How a minibinder might hold the RelE toxin, one replacement at a time

The target is the addiction module toxin RelE from an unclassified Sphingomonas, and the sequence shown may be one domain of it.

Target sequence: MPGLIWTASALRDLADLDTYLIEQDAGSSAVRILDSVSAAAGRLCEYPGIGRSLGENVRVWRVFGTPYVLLYTIEQEEVAIVRVLHERRNWRDDGFSRA

Starting minibinder, 94 residues: MLRFEITPNEFILRYGGRYLRVDNMEDDDGRWISQLLFMMALIDFAGDVDFDDDEFEQVKRIFDEFAKRNGDKEFARRIFERFRERLEEIRRRR

Predicted structure:
């Protein structure tokens, strides 16, 4: 039975994204992006293993139609969304690149 | 049947054997996004939900408080309009 968890760190990422989209005068895109993020999280709930493994129990899944990815973990059939990141920028900065 | 629970630490939604948990952030800067995701889930699952009167009033209070506090947030403003439309639809069906 799948459960979906939005962690505080992922929530902070979404709040920051809202601020960014306001600054870019991209209000019409904001709802579409939020809808896409929510749908991607729901799909992970149905198919938790579909994302690519990054090691250390972390997986990544691209949010269709946006430049964003979800970083998540799976424990006991619960999917925990840990981060919402721009696909090119933030997860490289977190050291997930091969050293 | 939809069930939901609001605590100091989390919002929980249960429907059809599925469940959603959203951490309730401690500071005001992030608390609104917790409420937003919870309300989006209510909108998405509300199509098959038969709210009783107490549940309807609790949902309405959540959205009224959200709208009062967060009218300056782009995600919040857009979701508030979608919820208002959904709430009117639910009221007409009852």
């Amino acid at each position: 039975m799948p459960g979906l968890i939005w962690t505080a760190s992922a929530l902070r990422d979404l709040a920051d994204l809202d601020t960014y989209l306001i600054e870019q005068d991209a209000g019409s895109s904001a709802v579409r992006i939020l809808d896409s993020v929510s749908a991607a999280a729901g799909r992970l709930c149905e198919y938790p293993g579909i994302g690519r493994s990054l090691g250390e129990n972390v997986r990544v899944w691209r949010v269709f139609g946006t430049p964003y990815v979800l970083l998540y973990t799976i424990e006991q059939e619960e999917v925990a969304i840990v981060r919402v990141l721009h696909e090119r920028r933030n997860w490289r900065d977190d050291g997930f690149s091969r050293a | 049947m939809l069930r939901f629970e609001i605590t100091p630490n989390e919002f929980i939604l249960r429907y059809g054997g599925r469940y959603l948990r959203v951490d309730n952030m401690e500071d005001d800067d992030g608390r609104w996004i917790s409420q937003l995701l919870f309300m989006m889930a209510l909108i998405d699952f509300a199509g098959d939900v038969d709210f009783d009167d107490d549940e309807f009033e609790q949902v309405k209070r959540i959205f009224d408080e959200f709208a009062k506090r967060n009218g300056d947030k782009e995600f919040a403003r857009r979701i508030f309009e979608r919820f208002r439309e959904r709430l009117e639809e639910i009221r007409r069906r009852r």

Everything below, structures and outcomes alike, is computed from a model's view of the interface, and nothing has been measured.

How would binding to the target shift if the binder took on Y19F/V22L?

Prediction: It would probably not shift, so the parent sequence stays as it is. Both residues lie on the binder's third strand. The model does not settle on how the parent sequence sits against the target, nor on how this variant does, so no contacts can be compared. The replacements are mild: Y19F removes a hydroxyl but keeps the ring, and V22L swaps one greasy side chain for a slightly larger one. That mildness may be why little changes.

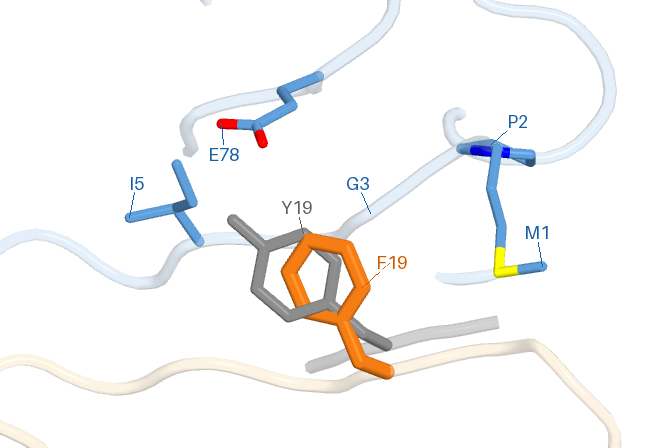
Close-up of Y19F, with the old side chain in gray, the new one in orange and the target's M1, P2, G3, I5 and E78 in blue. The close-ups each come from a single predicted structure, whose polar contacts are dashed; the text goes by what most predictions agree on, which may be fewer bonds.

Is Y19Q/D29M likely to be harmful to binding?

Prediction: Yes, likely harmful, and neither replacement is kept. Y19 is on the binder's third strand and D29 is in its first helix. The pose remains unsettled before and after, so the contacts cannot say which replacement matters. Y19Q gives up an aromatic ring for a polar amide, while D29M trades a negative charge for a greasy chain. Since Y19F, which keeps the ring, is predicted to be harmless beside V22L, loss of the ring is one possible reason.

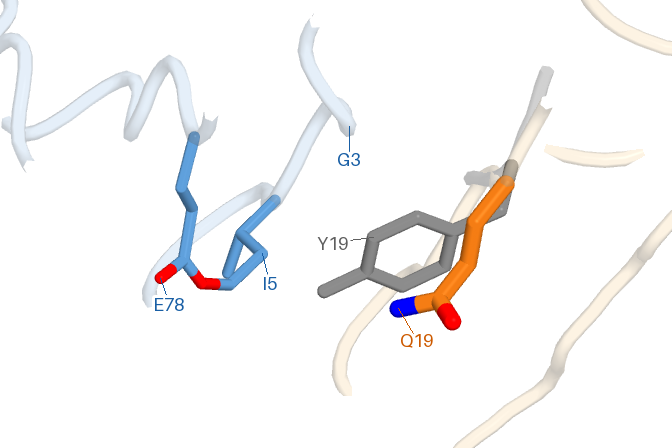
Close-up of Y19Q, with the target's G3, I5 and E78.

Evaluate S34T/F75Y: better binder, worse binder, or equivalent?

Prediction: Worse binder, and the parent sequence is unchanged. S34 sits in the binder's first helix and F75 in its third. Both replacements are small: S34T adds a methyl group and F75Y adds a hydroxyl to the ring. With no dependable pose on either side, there are no contacts to explain the result. The added polarity at position 75 might be unwelcome, but that is only a guess, and S34T could equally be responsible.

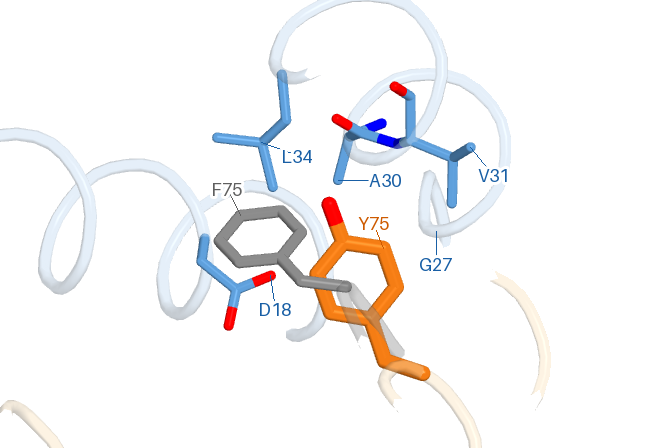
Close-up of F75Y, the old binder laid onto the new pose, with the target's D18, G27, A30, V31 and L34.

Classify the effect of R18I/L20V/L37E on binding to the target as increased, decreased, or unchanged.

Prediction: Decreased, so none of the three is carried forward. R18 and L20 are on the binder's third strand, and L37 is in its first helix. The model again offers no trustworthy placement for either sequence. L37E is the most drastic replacement, putting a negative charge where there was a greasy side chain. If that position faces a greasy part of the target, the charge would be costly, though the three replacements are not separated here.

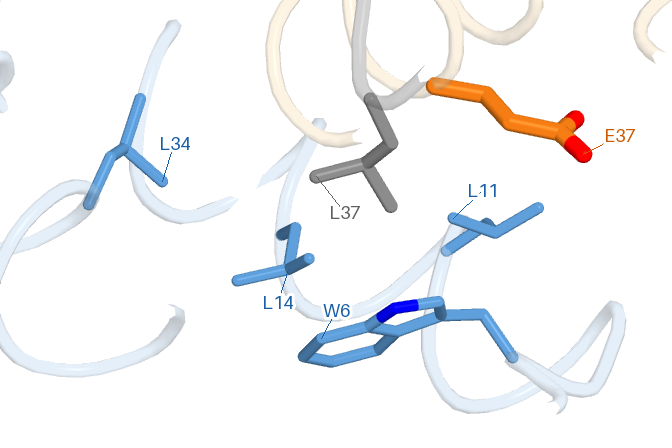
Close-up of L37E, with the target's W6, L11, L14 and L34.

How would binding to the target shift if the binder took on V22Y/G30E/E74S?

Prediction: It would likely weaken, and the parent sequence stands. V22 is on the third strand, G30 in the first helix and E74 in the third helix. The arrangement at the interface is still undecided, so the cause cannot be read from contacts. V22Y and G30E both add bulk, and G30E adds a negative charge as well. Crowding is a plausible reason, especially as the gentler V22L is predicted to be tolerated beside Y19F.

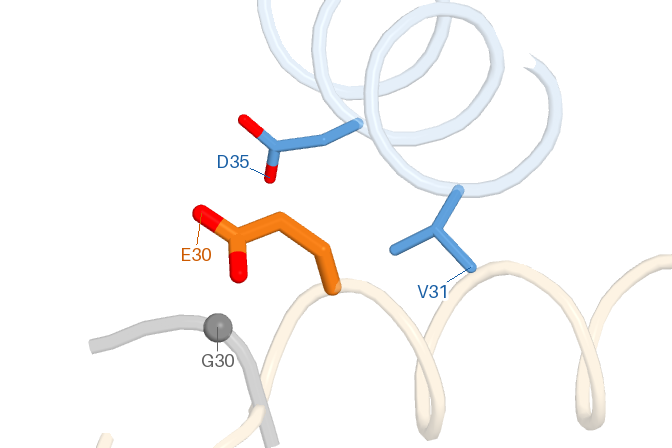
Close-up of G30E, the old binder laid onto the new pose, with the target's V31 and D35.

Is G17Y/R21Y/I33E likely to be harmful to binding?

Prediction: Yes, likely harmful, and all three are dropped. G17 is in a loop, R21 on the third strand and I33 in the first helix. Neither the parent sequence nor the variant gives a pose firm enough to assign contacts. The chemistry changes a great deal at once: a large ring replaces glycine, another replaces a positive charge, and an acid replaces a greasy isoleucine. The acid at position 33 may be the costliest, but nothing here isolates it.

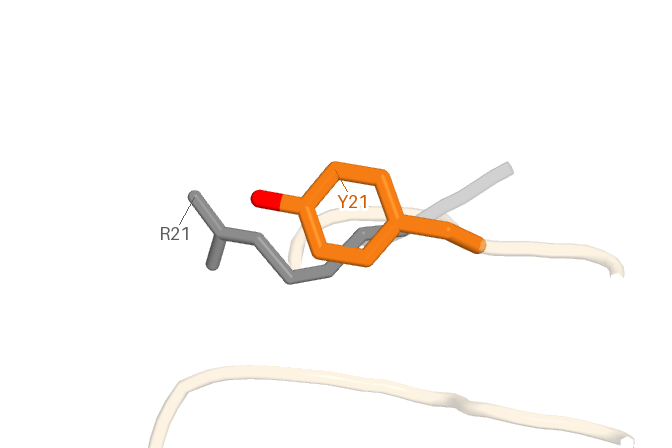
Close-up of R21Y, the old binder laid onto the new pose, with no target residue close enough to be drawn.

Evaluate I33M/G47R/F75R: better binder, worse binder, or equivalent?

Prediction: Better binder, by a large margin, so M33, R47 and R75 all join the parent sequence. The model now settles on an interface. In the first helix, M33 rests against the target's L14, D18 and L34. In the third helix, R75 forms a salt bridge with the target's D18, lies against I22, and its side chain hydrogen-bonds to the backbone of G27. R47, also in the first helix, has no lasting contact with the target. An arginine facing an acid is a natural match, but the three replacements arrive together and cannot be credited separately.

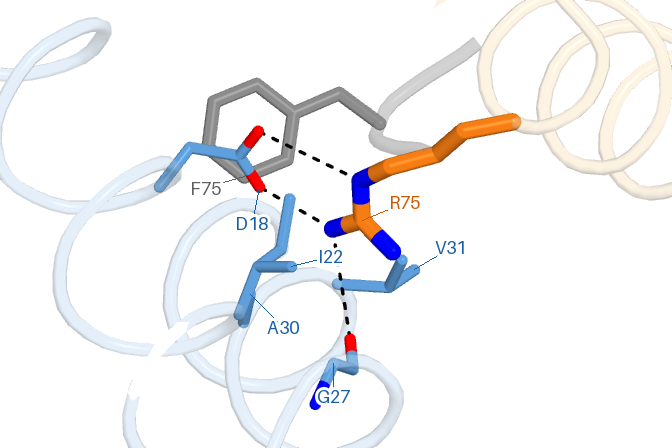
Close-up of F75R, the old binder laid onto the new pose, with the target's D18, I22, G27, A30 and V31.

Classify the effect of Y19K/R75N on binding to the target as increased, decreased, or unchanged.

Prediction: Decreased, and by a large amount, so Y19 and R75 remain. In the parent sequence, strand residue Y19 lies against the target's G3 and pairs backbone to backbone with L4. K19 has only light contact with G3, L4 and E78. N75 still hydrogen-bonds to the target's D18 and touches I22, but the salt bridge and the bond to the backbone of G27 are gone. Losing the ring at 19 and the charge at 75 may both contribute.

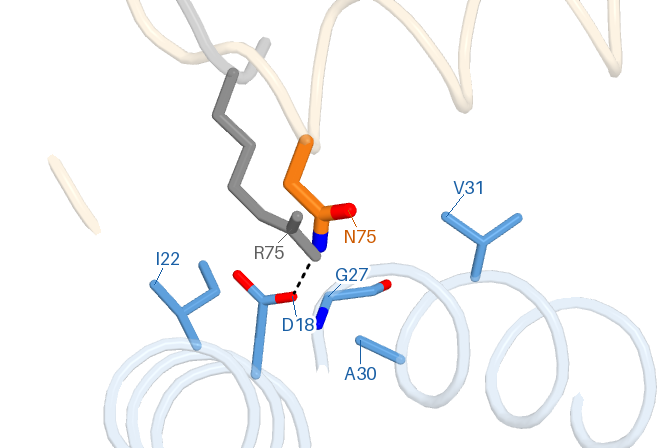
Close-up of R75N, with the target's D18, I22, G27, A30 and V31.

How would binding to the target shift if the binder took on L20V/D23L/M25L?

Prediction: It would likely weaken, and the parent sequence is kept. V20 rests on the target's L4 just as L20 does. On the same strand, L23 keeps the backbone pairing with W6 and the contact with T7 and A8, but loses the side-chain hydrogen bond of D23 to the backbone of A8. In the loop, L25 touches A8 as well as the L11 and R12 that M25 already reaches. Elsewhere, M40 no longer lies against the target's D35, while Y19 gains contact with E78 and W32 with D18. These mixed changes do not clearly explain the drop.

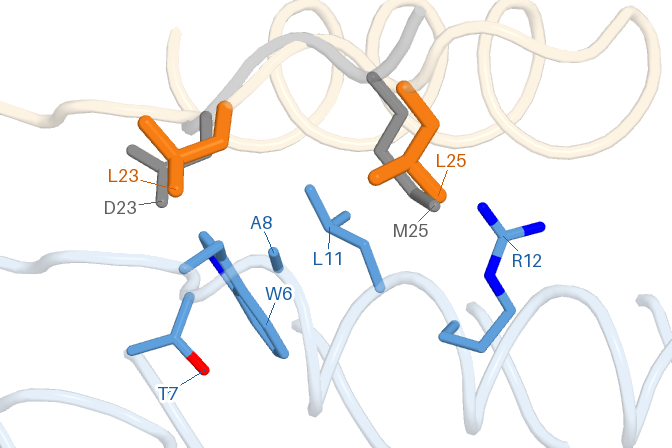
Close-up of D23L and M25L, with the target's W6, T7, A8, L11 and R12.

Is R18I/R21W likely to be harmful to binding?

Prediction: Yes, likely very harmful, so both arginines stay. On the third strand, R18 only brushes the target's M1, while I18 rests on it more firmly. R21 pairs through its backbone with the target's L4 and W6 and lies against I5, and W21 does the same. W32 even gains contact with D18. The contacts therefore do not account for the large loss. Both replacements remove a positive charge, which may matter in ways these contacts do not show.

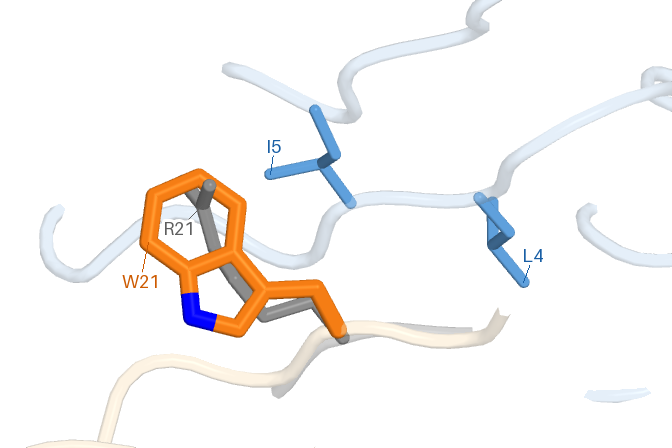
Close-up of R21W, with the target's L4 and I5.

Evaluate D23A/R86A: better binder, worse binder, or equivalent?

Prediction: Better binder, and both alanines join the parent sequence. Strand residue A23 keeps the backbone pairing with the target's W6 and the contact with T7 and A8, although the side-chain bond of D23 to the backbone of A8 disappears. In the third helix, R86 gives up a salt bridge with the target's D35, and A86 touches nothing lastingly. Y19 gains a hydrogen bond to and contact with E78, and M25 reaches A8. A small, uncharged side chain may suit the spot beside T7 and A8, but the two replacements are not separated.

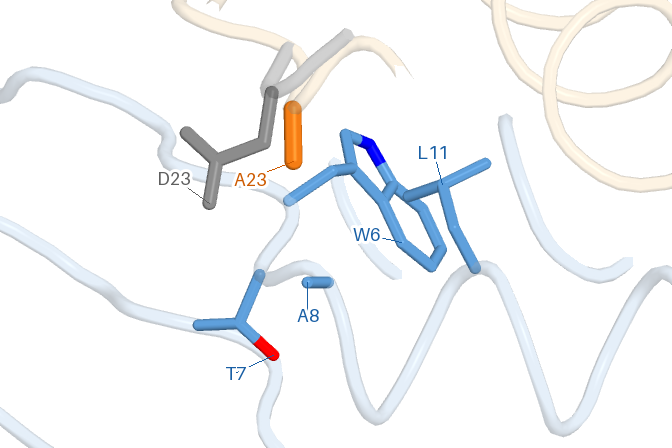
Close-up of D23A, with the target's W6, T7, A8 and L11.

Classify the effect of L37F/M40K on binding to the target as increased, decreased, or unchanged.

Prediction: Unchanged, near enough, so L37 and M40 stay. Both are in the binder's first helix. L37 lies against the target's W6, L11 and L14, and the larger F37 also reaches L34, V37 and S38. M40 rests on the target's L34 and D35, whereas K40 makes only light contact with D35 and S38. The binder's M33 also loses its hold on L11. The wider greasy contact at 37 may be offset by the losses around it.

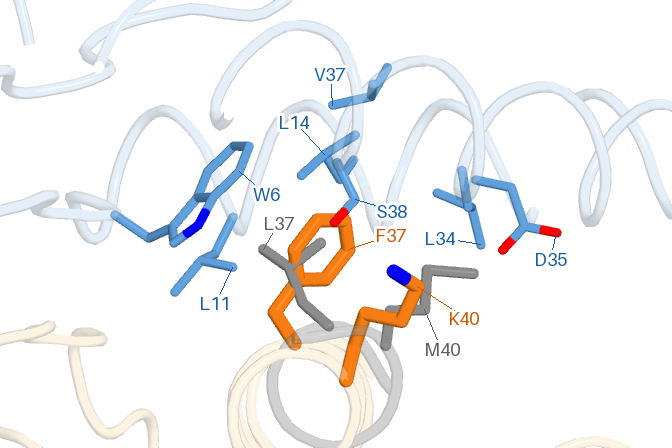
Close-up of L37F and M40K, with the target's W6, L11, L14, L34, D35, V37 and S38.

How would binding to the target shift if the binder took on D29N/S34E?

Prediction: It would probably weaken greatly, and the parent sequence is unchanged. In the first helix, D29 lightly touches the target's A15 and T19, and S34 lightly touches L11. With N29 and E34 in place, the model loses its firm pose altogether, so no new contacts can be given. A bulky acid facing greasy L11 is a poor match and could be the reason, but D29N may share the blame.

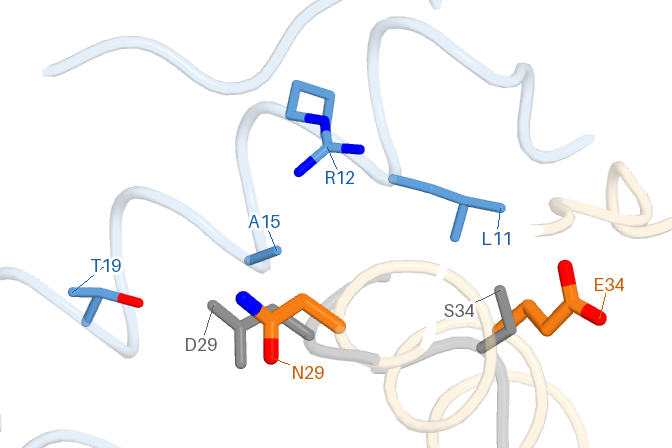
Close-up of D29N and S34E, with the target's L11, R12, A15 and T19.

Is L36V/R75Y likely to be harmful to binding?

Prediction: Yes, likely harmful, so L36 and R75 are retained. In the first helix, position 36 grazes the target's L34 before and after. In the third helix, Y75 still touches I22 and hydrogen-bonds to D18, but it cannot form the salt bridge that R75 makes with that acid. Loss of the positive charge is the likeliest reason, and it fits the earlier drop with R75N, though each time a second replacement is present.

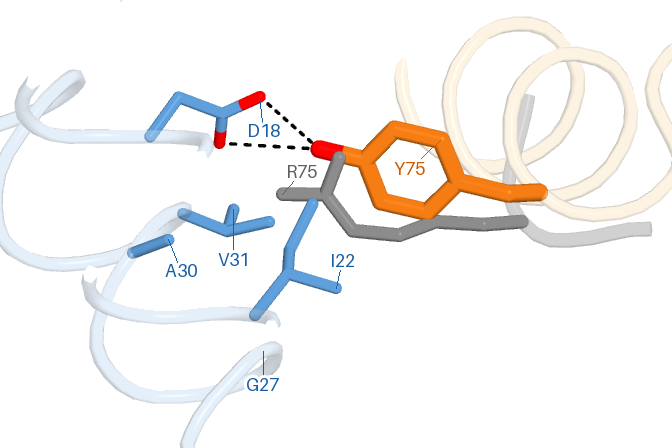
Close-up of R75Y, with the target's D18, I22, G27, A30 and V31.

Evaluate L20V/M25V/S34A: better binder, worse binder, or equivalent?

Prediction: Worse binder, and none of the three is kept. On the third strand, V20 holds the same contact with the target's L4 as L20. In the loop, M25 lies against A8, L11 and R12, but the shorter V25 reaches only A8. In the first helix, A34 rests on L11 more firmly than S34 does, and R21 gains a salt bridge with E78. The shortened reach at position 25 may outweigh those gains.

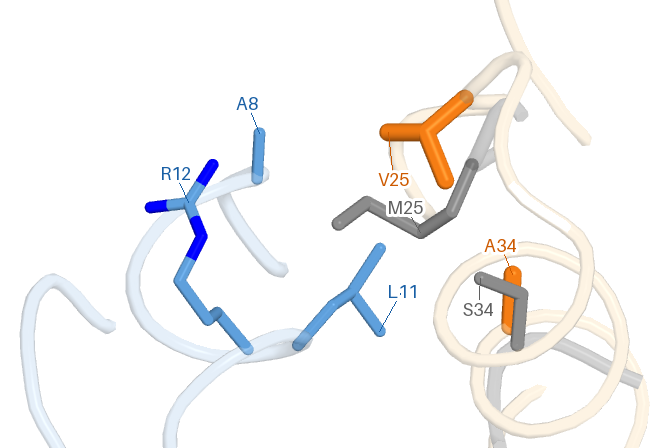
Close-up of M25V and S34A, with the target's A8, L11 and R12.

Classify the effect of L20V/M40L on binding to the target as increased, decreased, or unchanged.

Prediction: Increased, so V20 and L40 enter the parent sequence. V20 keeps the strand's contact with the target's L4. In the first helix, M40 lies against L34 and D35, while L40 lies against L34 and S38, moving off the acid. Nearby, the binder's D44 gains a hydrogen bond to S38. A purely greasy side chain resting on L34 is a sensible match, but the share due to each replacement is unknown.

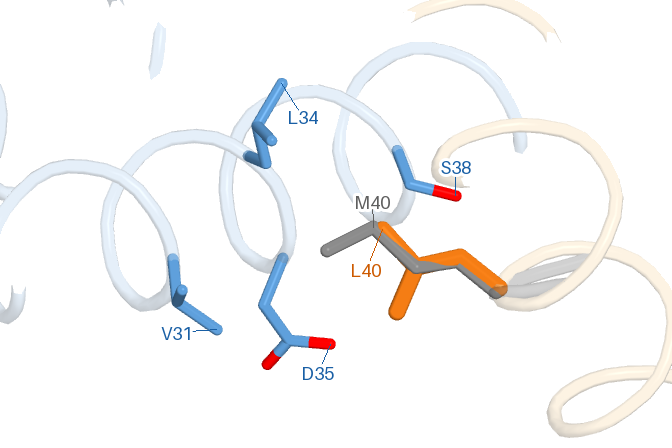
Close-up of M40L, with the target's V31, L34, D35 and S38.

How would binding to the target shift if the binder took on A23E/R69A?

Prediction: It would likely weaken, and the parent sequence stays. On the third strand, E23 keeps the backbone pairing with the target's W6 and the contact with T7 and A8, and its side chain adds a hydrogen bond to the backbone of A8. R69, in the second helix, has no lasting contact with the target, and neither does A69. M33 lets go of D18. The extra bond evidently does not pay for itself in the prediction, perhaps because a charged side chain is costly to bury.

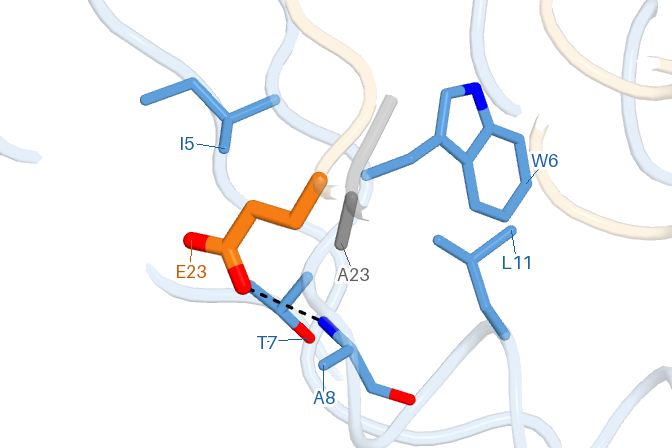
Close-up of A23E, with the target's I5, W6, T7, A8 and L11.

Is A23E/M25V likely to be harmful to binding?

Prediction: Yes, likely very harmful, so A23 and M25 remain. E23 again hydrogen-bonds through its side chain to the backbone of the target's A8 and keeps its backbone pairing with W6, but it now lies only against T7. V25 keeps A8 and loses L11 and R12. Y19 drops its backbone bond with P2, while R18 gains contact with M1. The charge at 23 and the shorter side chain at 25 may both hurt.

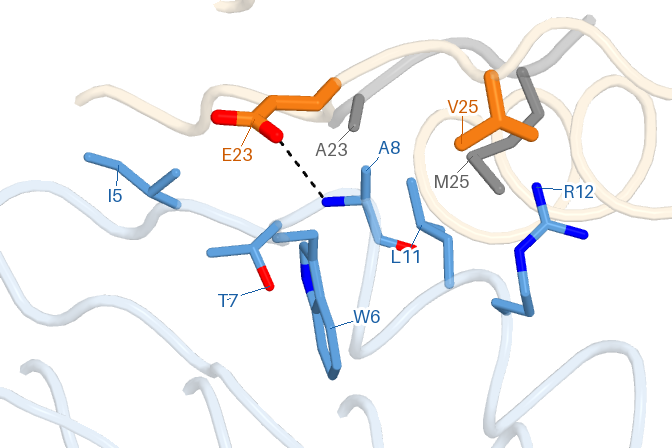
Close-up of A23E and M25V, with the target's I5, W6, T7, A8, L11 and R12.

Evaluate A23E/R93A: better binder, worse binder, or equivalent?

Prediction: Worse binder, by a large margin, and neither replacement is kept. E23 shows the same pattern: backbone pairing with the target's W6 and a side-chain bond to the backbone of A8, but contact with T7 alone. L40 also loses its hold on L34. R93, near the end of the third helix, has no lasting contact with the target, nor does A93. That points to the acid at 23 as the likelier cause, without proving it.

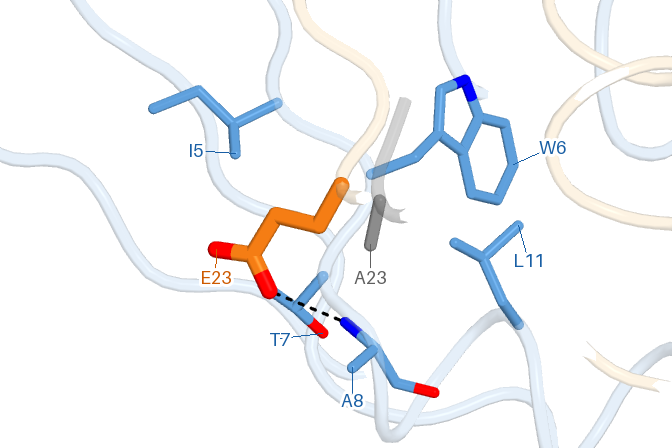
Close-up of A23E, with the target's I5, W6, T7, A8 and L11.

The best design overall is therefore the parent sequence with V20, A23, M33, L40, R47, R75 and A86. It is predicted to bind far better than the starting minibinder, with a confidently modelled interface.

Final sequence: MLRFEITPNEFILRYGGRYVRVANMEDDDGRWMSQLLFMLALIDFARDVDFDDDEFEQVKRIFDEFAKRNGDKERARRIFERFREALEEIRRRR

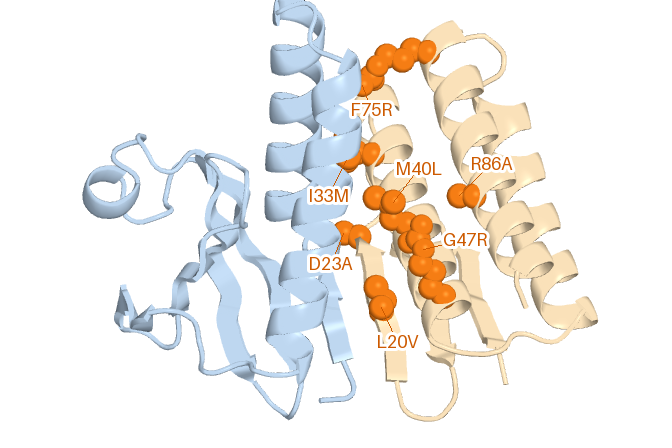
The whole final complex, with the target in pale blue, the binder in pale orange and the side chains that differ from the start as orange spheres.

What does this target want from a binder? The predictions favor a strand laid along the target's own strand, with Y19, R21 and A23 pairing through their backbones with residues between P2 and W6. Y19 should keep its aromatic ring, which also lies against E78: phenylalanine is tolerated, while glutamine and lysine appear in weaker variants. Positions 20 and 22 suit modest greasy side chains, facing L4 and then W6 and L11. Position 23 favors small, uncharged alanine. Glutamate there accompanies a loss every time, even though it gains a hydrogen bond. R21 is best left alone, although the contacts do not say why.

The first helix needs a greasy face. M33, L36, L37 and L40 cover the target's L11, L14 and L34, and M25 in the loop extends that cover to A8, L11 and R12. The predictions disfavor acids at 33, 34 and 37, and shorter or branched replacements for M25, though always in company with other changes.

Charge belongs where the target offers its opposite. R75 meets D18, and both uncharged replacements tried for it come with a loss. D27 meets R12 in the same way. D44 sits close to the target's D35, a like-charge pairing to be wary of, even with its hydrogen bond to S38. A salt bridge is not always worth keeping, since the design improves when R86 is lost alongside D23. The surest reading is of the pattern as a whole, because nearly every replacement was judged in company.